Nanobody mutations at a modelled interface with dihydrofolate reductase

Target, bacterial dihydrofolate reductase: MRKLKLQMGVSVDGFVSRPESESWISEWDEQLWRFTADLIETSDTILLGRGMTPEFMTYWEEAANKPEDQEFRIAKLLVDMPKIVFSQTINEVAGLNSRVENGPLVEAVTQLKQQPGKDLIVYGGIGFVSSLIENGLIDEFHFFVHPFAFGGGGRIFKSLVPLKHEASTAYECGIVVNSYILDNNQT

Starting nanobody, numbered sequentially along the chain: QVQLVESGGGLVQAGGSLRLSCAASERTFGIATMGWFRQAPGKEREFVAAIRLLDRKTDYADSVKGRFTISRDNNKNTISLQMNSLKPEDTAVYYCAASRFLLRNYPPSKFHHWGQGTQVTVSS

The predicted pose of the binder on its target:
């Protein structure tokens, strides 16, 4: 069965966004870029919510044209990978290698997991990821913990979700990657 | 898309002062660092100053330390460069730039968005 993996930046105190627009993303060291590329390469399909999709496509397609940028390798991987945009309100989306999924979330994701292939990866947005979590659809969680506490902001968990720890790696840039799997033995 | 708009360039006598401003569009998401670069004729674009928007931490090129001050205005997405004690060597096109990352060093390749530039001319 294909696994659905989440990669998401988070503050020390558990927020994945701030109400302010400023980016809080630390500059990454080479080892973290390598971990990220390896994680992406475990997957062959990106899942996205509708709201995040225009910014995601625009940002990474632009980055994929800048071979001197530190993000270039990641950008090429993300642009080249098939993307499924989940929406019940639109039928088309701009962006390379993408299509819209209009079906019910649980059925659509379960069907994808039953197909042959590599794993699936999701980046956001918050509402889409929260819905995936509430339906038990995310199998692995990779939290990139940035060295800030926000004191408020967006969250992706709305209730208790039991997790089993797999790994923690501290990077020289100040990010800690904490990896967990969904613990289904709690039901 | 982020759009950066510079203002405040012009002609000034040596020893004078000038203030540049750069506004990022209200649709700015994911900017962590803003800064200024400059390019004189026949030279490569060089770093001048940077500010991290989240915590307002600043950094400067050695050639401008003590003379130039970068600051973030009360508007969240506007930065200014106060240039005092200007020299003819400061003559250049000044570019506003932005990065999604909280940067520690400032090669142009780490900046994702650029303004069109504003001319500063310092007469002797």
């Amino acid at each position: 069965m294909r696994k659905l993996k989440l990669q998401m930046g988070v503050s020390v105190d558990g927020f994945v966004s701030r109400p302010e627009s400023e980016s809080w993303i630390s500059e990454w060291d080479e080892q973290l870029w390598r971990f990220t590329a390896d994680l992406i390469e475990t997957s062959d399909t990106i899942l996205l919510g509708r709201g995040m999709t225009p910014e995601f496509m625009t940002y990474w397609e632009e980055a994929a044209n800048k071979p001197e940028d530190q993000e270039f390798r990641i950008a090429k991987l993300l642009v080249d990978m098939p993307k499924i945009v989940f929406s019940q309100t639109i039928n088309e989306v701009a962006g390379l290698n993408s299509r819209v999924e209009n079906g019910p979330l649980v059925e659509a994701v379960t069907q994808l997991k039953q197909q042959p292939g590599k794993d699936l990866i999701v980046y956001g947005g918050i509402g889409f990821v929260s819905s995936l979590i509430e339906n038990g659809l995310i199998d692995e969680f990779h939290f990139f913990v940035h060295p800030f506490a926000f004191g408020g902001g967006g969250r992706i968990f709305k209730s208790l979700v039991p997790l089993k720890h797999e790994a923690s790696t501290a990077y020289e840039c100040g990010i800690v990657v904490n990896s967990y799997i969904l613990d289904n033995n709690q039901t | 898309q982020v759009q950066l708009v510079e203002s405040g360039g012009g002609l000034v006598q040596a020893g004078g002062s000038l203030r540049l401003s750069c506004a990022a569009s209200e649709r700015t998401f994911g900017i962590a660092t803003m800064g200024w670069f400059r390019q004189a004729p026949g030279k490569e674009r060089e770093f001048v100053a940077a500010i991290r928007l989240l915590d307002r931490k600043t950094d400067y090129a050695d050639s401008v330390k003590g003379r130039f001050t970068i600051s973030r205005d009360n508007n969240k997405n506007t930065i200014s460069l106060q240039m005092n004690s200007l020299k003819p060597e400061d003559t250049a096109v000044y570019y506003c730039a932005a990065s999604r990352f909280l940067l520690r060093n400032y090669p142009p390749s780490k900046f994702h968005h650029w303004g069109q530039g504003t001319q500063v001319t310092v007469s002797s």

All structures and binding outcomes described here were computed, and none was measured.

1. The first candidate carried R100→L and K110→H in the nanobody's CDR3. R100 had formed a salt bridge with target E71, lain against Y59, and hydrogen-bonded to Y59 and, through its backbone, S23. K110 had formed a salt bridge with target E27. The candidate ranked far lower than the starting design and could not be placed reliably on the target. Losing positive charges opposite the glutamates was a likely cause, though neither mutation was tested alone.

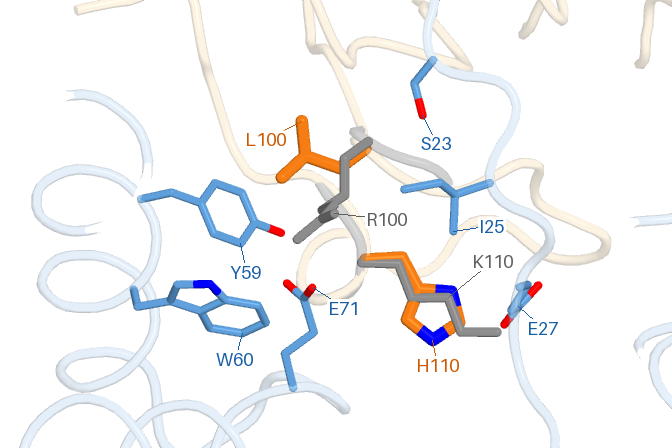
R100→L and K110→H overlaid on the earlier pose near target E27, Y59 and E71, with old side chains gray, new ones orange and target residues blue. Here and below, any dashes link polar atoms that lie close in one sampled model; the text goes by what most predictions agree on, which may be fewer bonds.

2. A32→L enlarged a CDR1 alanine that rested against target S23. Predicted affinity decreased sharply. No dependable binding geometry emerged, which suggested that there was too little room for leucine beside this target loop.

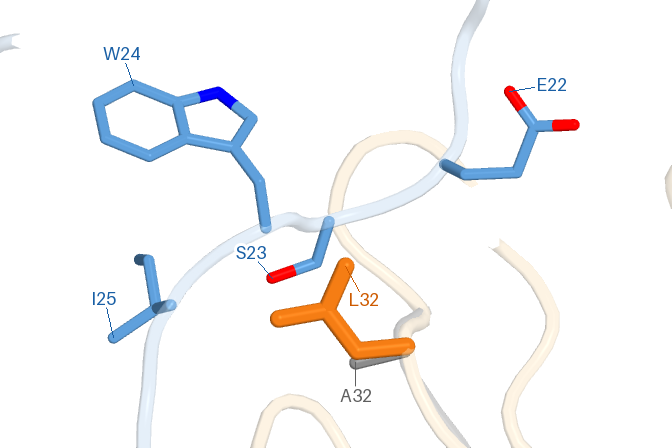
A32→L overlaid on the earlier pose beside target E22, S23, W24 and I25.

3. T33→V in CDR1, D55→V in CDR2 and S109→N in CDR3 were made together. T33 and D55 had no consistent target contact, and S109 only grazed target E68 and D69. The candidate was predicted to bind much worse, and its placement was uncertain. The original contacts did not explain the loss; an effect on the nanobody's own loop shapes was one possibility.

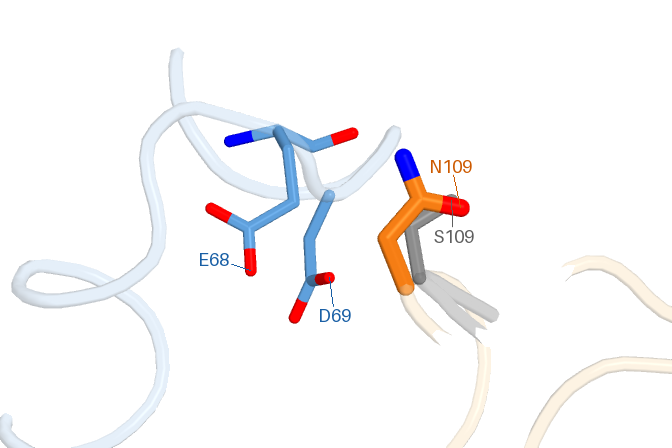
S109→N overlaid on the earlier pose near target E68 and D69.

4. This candidate combined L53→N in CDR2 with L102→T in CDR3. L53 had only brushed target E22, whereas L102 had nestled against target W24, I25 and F148 and shared a backbone hydrogen bond with I25. It ranked lower than the starting design, without a reliable bound arrangement. A small polar threonine probably suited that hydrophobic patch poorly, although N53 may also have contributed.

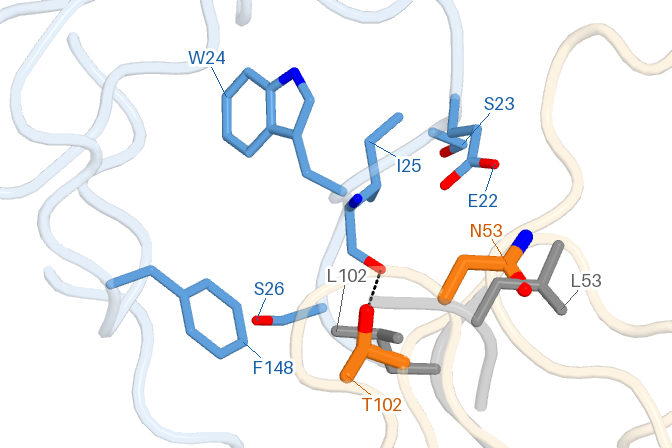
L102→T and L53→N with target E22, W24, I25 and F148.

5. L54→Y replaced a CDR2 leucine that lay against target R18, W24 and F148. The candidate was expected to be a weaker binder. The tyrosine's contacts could not be assigned with confidence, but its larger, rigid ring may have fitted the site less well.

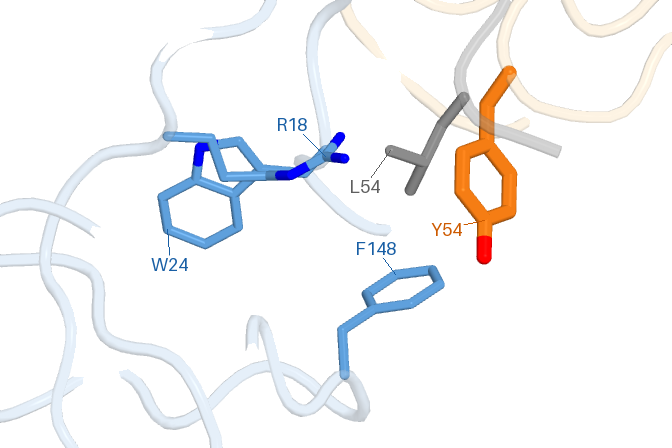
L54→Y beside target R18, W24 and F148.

6. F101→L removed a CDR3 aromatic ring that touched target I25, E27, W33 and E71. Predicted affinity was essentially unchanged, and the starting design remained the running best. L101 retained only target I25, and binder R100 lost its hydrogen bond to target Y59, while binder F29 gained contact with target S21. A smaller hydrophobic residue thus appeared tolerable here.

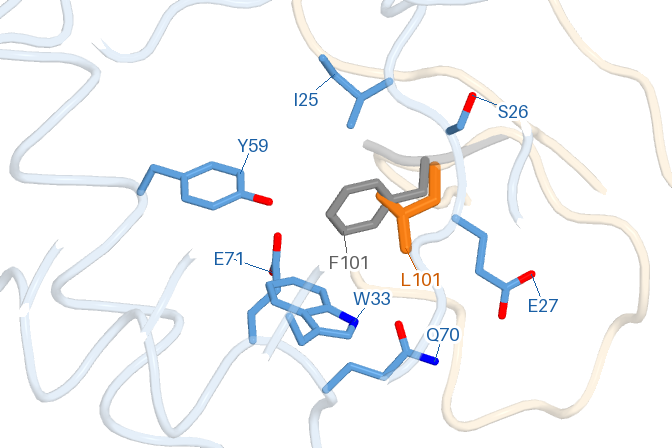
F101→L among target I25, E27, W33, Y59 and E71.

7. F101→Y and L102→I altered that same ring and the adjacent leucine, which sat on target W24, I25 and F148. The modelled interface improved, and this candidate became the running best. Y101 hydrogen-bonded to target E71 and reached S26 and Q70, but no longer touched W33. I102 kept the hydrophobic contacts and the backbone bond to target I25, and added a backbone bond to E27. Closer pairing of the two backbones or the new hydroxyl could have accounted for the gain.

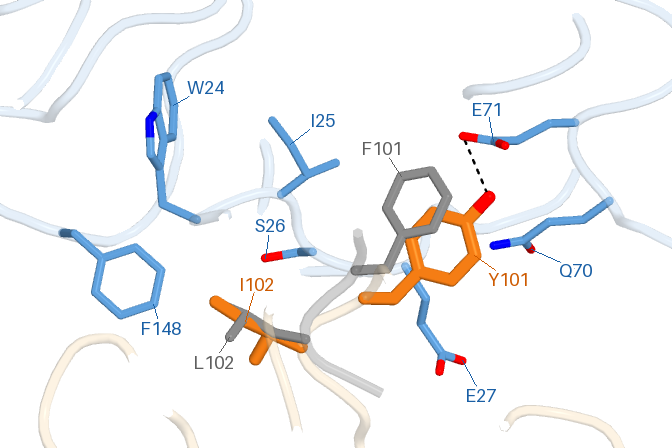
F101→Y and L102→I with target W24, I25, E27, E71 and F148.

8. L54→Y was paired with R104→K in CDR3. In the running best, L54 contacted target R18 and F148, and R104 lay against target C173. Predicted affinity decreased. Y54 kept target F148 but lost R18, and K104 exchanged the C173 contact for a hydrogen bond to the backbone of target E172. Since tyrosine alone had been unfavorable in candidate 5, it was the likelier cause.

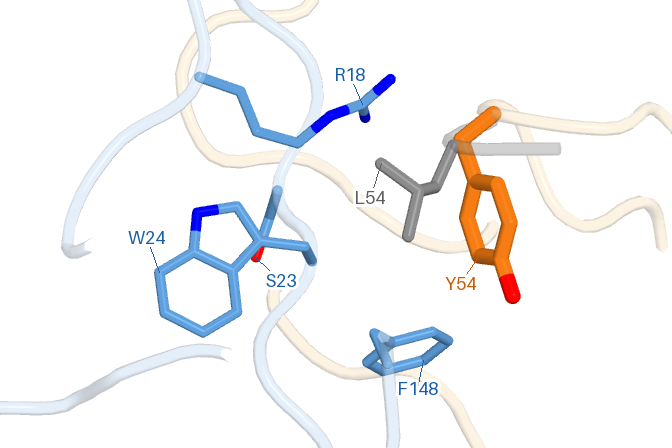
L54→Y near target R18, S23, W24 and F148.

9. L54→G removed the side chain that met target R18 and F148. The candidate ranked far below the running best, and no trustworthy model of the complex was obtained. Glycine presumably gave up the hydrophobic contact and may also have loosened CDR2.

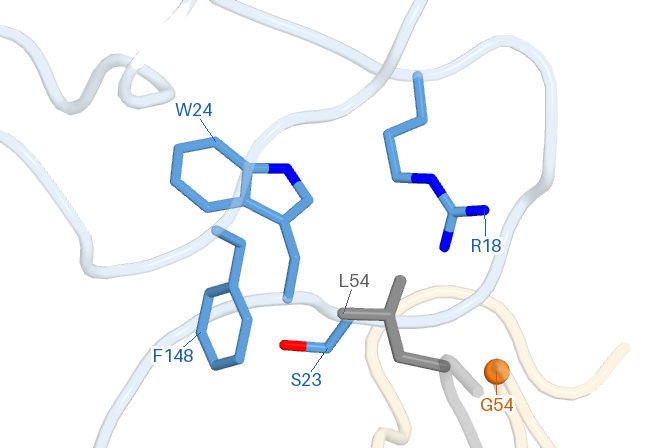
L54→G near target R18, S23, W24 and F148.

10. L54→S and R104→K changed the leucine on target R18 and F148 and the arginine on target C173. This candidate was expected to be a much weaker binder, and its position on the target was unresolved. The effect of K104 was not isolated, but the result resembled that for glycine, consistent with a need for nonpolar bulk at position 54.

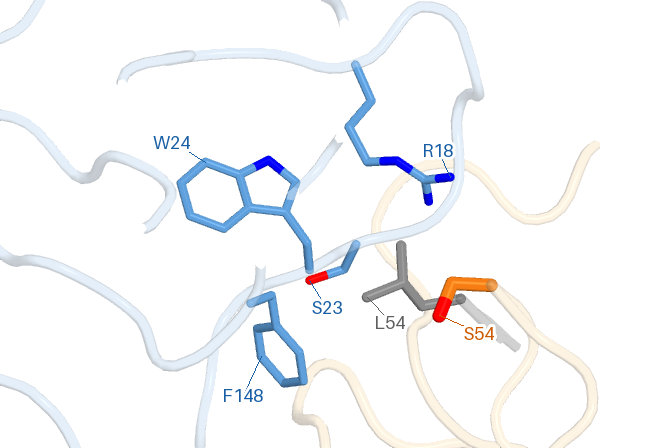
L54→S near target R18, S23, W24 and F148.

11. H112→R replaced a CDR3 histidine that made only glancing contact with target D69 in the running best. Predicted affinity increased, and the mutation was carried forward. R112 formed salt bridges with target D69 and E71, while also approaching the positively charged K66. The long cationic side chain apparently gained more from the acidic pair than it lost to repulsion from the lysine.

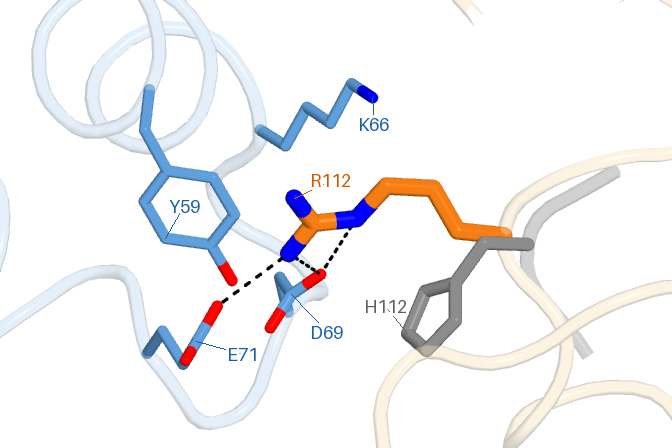
H112→R with target Y59, K66, D69 and E71.

12. I31→L changed a CDR1 residue whose backbone hydrogen-bonded to that of target S23. The candidate ranked about level with the running best and was not retained. L31 preserved the bond, and binder F29 gained contact with target Y59. An interaction made through the backbone was plausibly indifferent to an exchange between similar side chains.

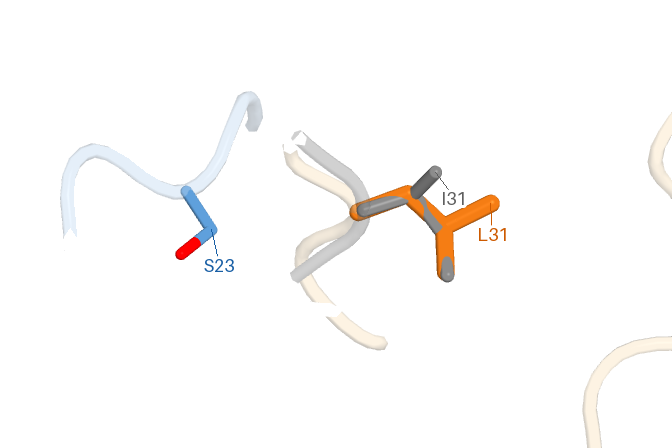
I31→L beside target S23.

13. G30→T and A32→M in CDR1 were combined with L54→I. G30 had skimmed target S21 and S23, A32 had rested on S23, and L54 had contacted target R18 and F148. The modelled interface deteriorated severely, leaving no credible placement. As in candidate 2, a larger residue at position 32 may have crowded the target loop, but the loss of glycine or the branching of I54 could also have mattered.

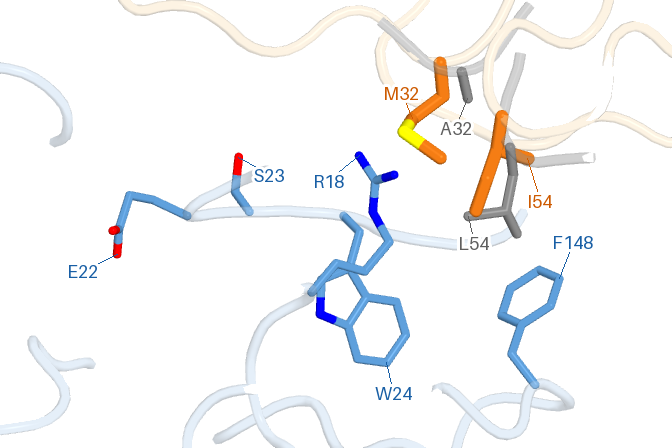
L54→I and A32→M with target R18, S23, W24 and F148.

14. Y101→F and I102→L restored the starting residues at these positions while keeping R112. Y101 had lain along target I25 to E27 and hydrogen-bonded to E71; I102 had touched target W24 and F148 and paired with the backbone at I25 and E27. The candidate was predicted to bind about equally well, so the running best stood. The hydrogen bonds to target E71 and E27 disappeared, but F101 reached target W33 and Q70, and L102 lay against target I25 and S26. Binder R112 also gained a hydrogen bond to target Y59, while binder R52 and R104 lost contact with target F148 and C173, respectively. These gains and losses may have roughly cancelled.

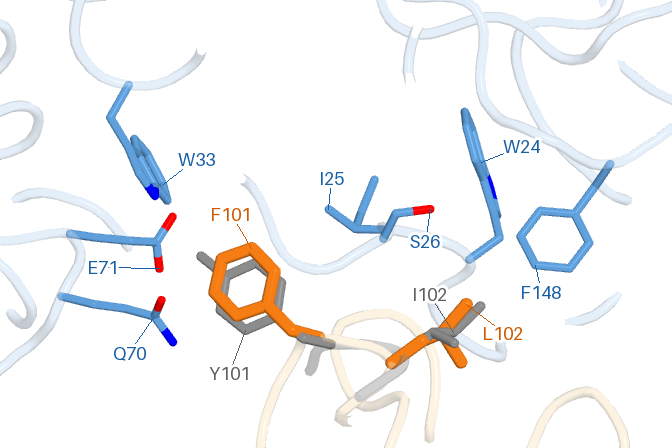
Y101→F and I102→L among target W24, I25, W33, E71 and F148.

15. R100→H and Y101→S shortened neighboring CDR3 residues. R100 had engaged target S23, Y59 and E71, and Y101 had covered target I25 to E27 and bonded to E71. The candidate ranked lower. H100 kept the backbone bond to target S23 and still touched Y59, but lost the Y59 hydrogen bond and the E71 salt bridge. S101 touched only target E27. New hydrogen bonds from binder R112 to target Y59 and K66 seemed insufficient to offset the lost charge pairing and surface coverage.

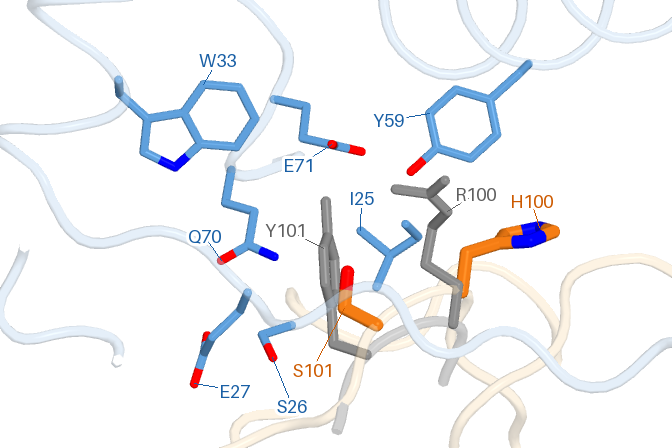
Y101→S and R100→H with target I25, E27, Y59 and E71.

16. R27→Q in CDR1 was introduced with I31→L and Y101→F. Binder R27 had no persistent target contact, I31 bonded to the backbone of target S23, and Y101 contacted target I25 to E27 and E71. The candidate was predicted to bind better and became the running best. Q27 likewise made no lasting contact, and L31 kept the backbone bond. F101 lost the hydrogen bond to target E71 but added W33 and Q70, and binder F29 reached target Y59. Broader aromatic contact alongside I102 may have helped, although I31→L had been neutral alone and the effects of Q27 and F101 were not separated.

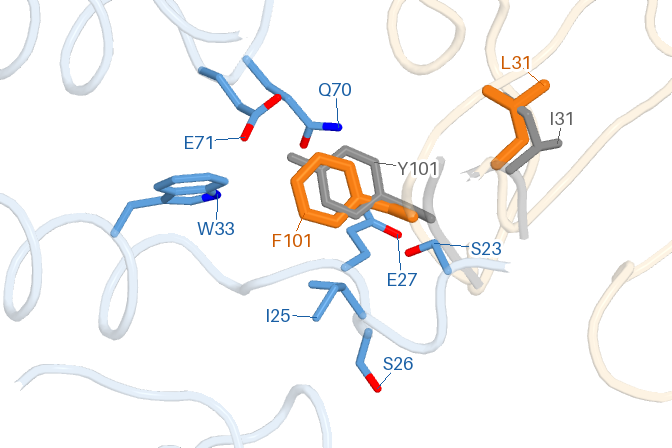
Y101→F and I31→L with target S23, I25, W33, Q70 and E71.

17. F29→Y added a hydroxyl to a CDR1 ring lying on target E55 and Y59, and F101→S removed the ring that spanned target I25 to E27, W33, Q70 and E71. Predicted affinity decreased greatly. Y29 retained only target Y59, S101 retained only target E27, and binder L53 lost contact with target E22. Serine at 101 probably left a largely nonpolar site unfilled, as in candidate 15, though it was never tested alone.

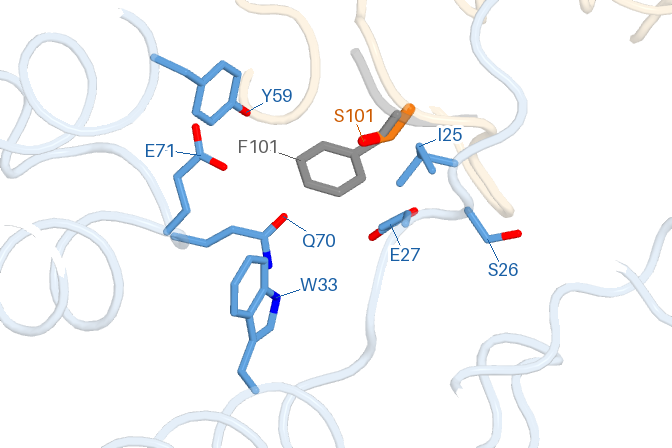
F101→S among target I25, E27, W33, Q70 and E71.

Candidate 16 was the best design overall, differing from the start by R27→Q, I31→L, L102→I and H112→R. It ranked far higher than the starting nanobody, and its interface was predicted with moderate confidence.

Final sequence: QVQLVESGGGLVQAGGSLRLSCAASEQTFGLATMGWFRQAPGKEREFVAAIRLLDRKTDYADSVKGRFTISRDNNKNTISLQMNSLKPEDTAVYYCAASRFILRNYPPSKFRHWGQGTQVTVSS

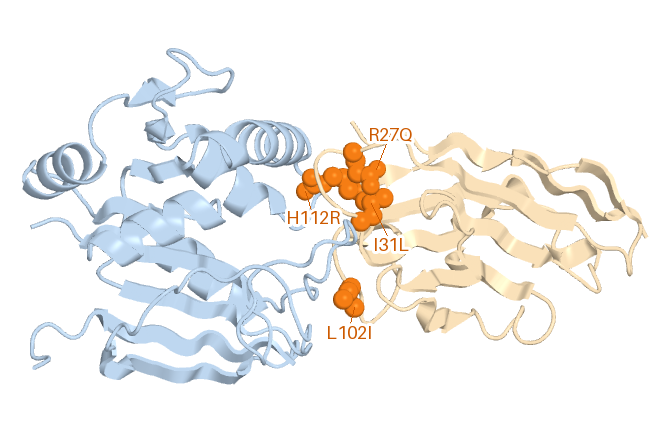
The final complex, with the target pale blue, the nanobody pale orange and side chains that differ from the start as orange spheres.

Taken together, the predictions favored a CDR3 with a hydrophobic center flanked by positive charges. Binder R100, K110 and R112 paired with the target's acidic E71, E27 and D69, and arginine at 112 was the only mutation to raise predicted affinity on its own. Position 101 accommodated phenylalanine, tyrosine or leucine against target I25. Position 102 suited isoleucine or leucine on target W24 and F148, with isoleucine accompanying more extensive backbone pairing.

Outside CDR3, the models favored a small alanine at 32 against target S23 and leucine at 54 against target R18 and F148, while position 31 accepted either isoleucine or leucine. The best design also kept binder F29 on target E55 and Y59, and a salt bridge from framework R72 to target E22, though neither position was probed alone. The predictions argued against bulk at 32 and against glycine or tyrosine at 54. Less directly, through combined mutations, they also disfavored small polar residues at 54, 101 and 102 and the removal of positive charge at 100 and 110.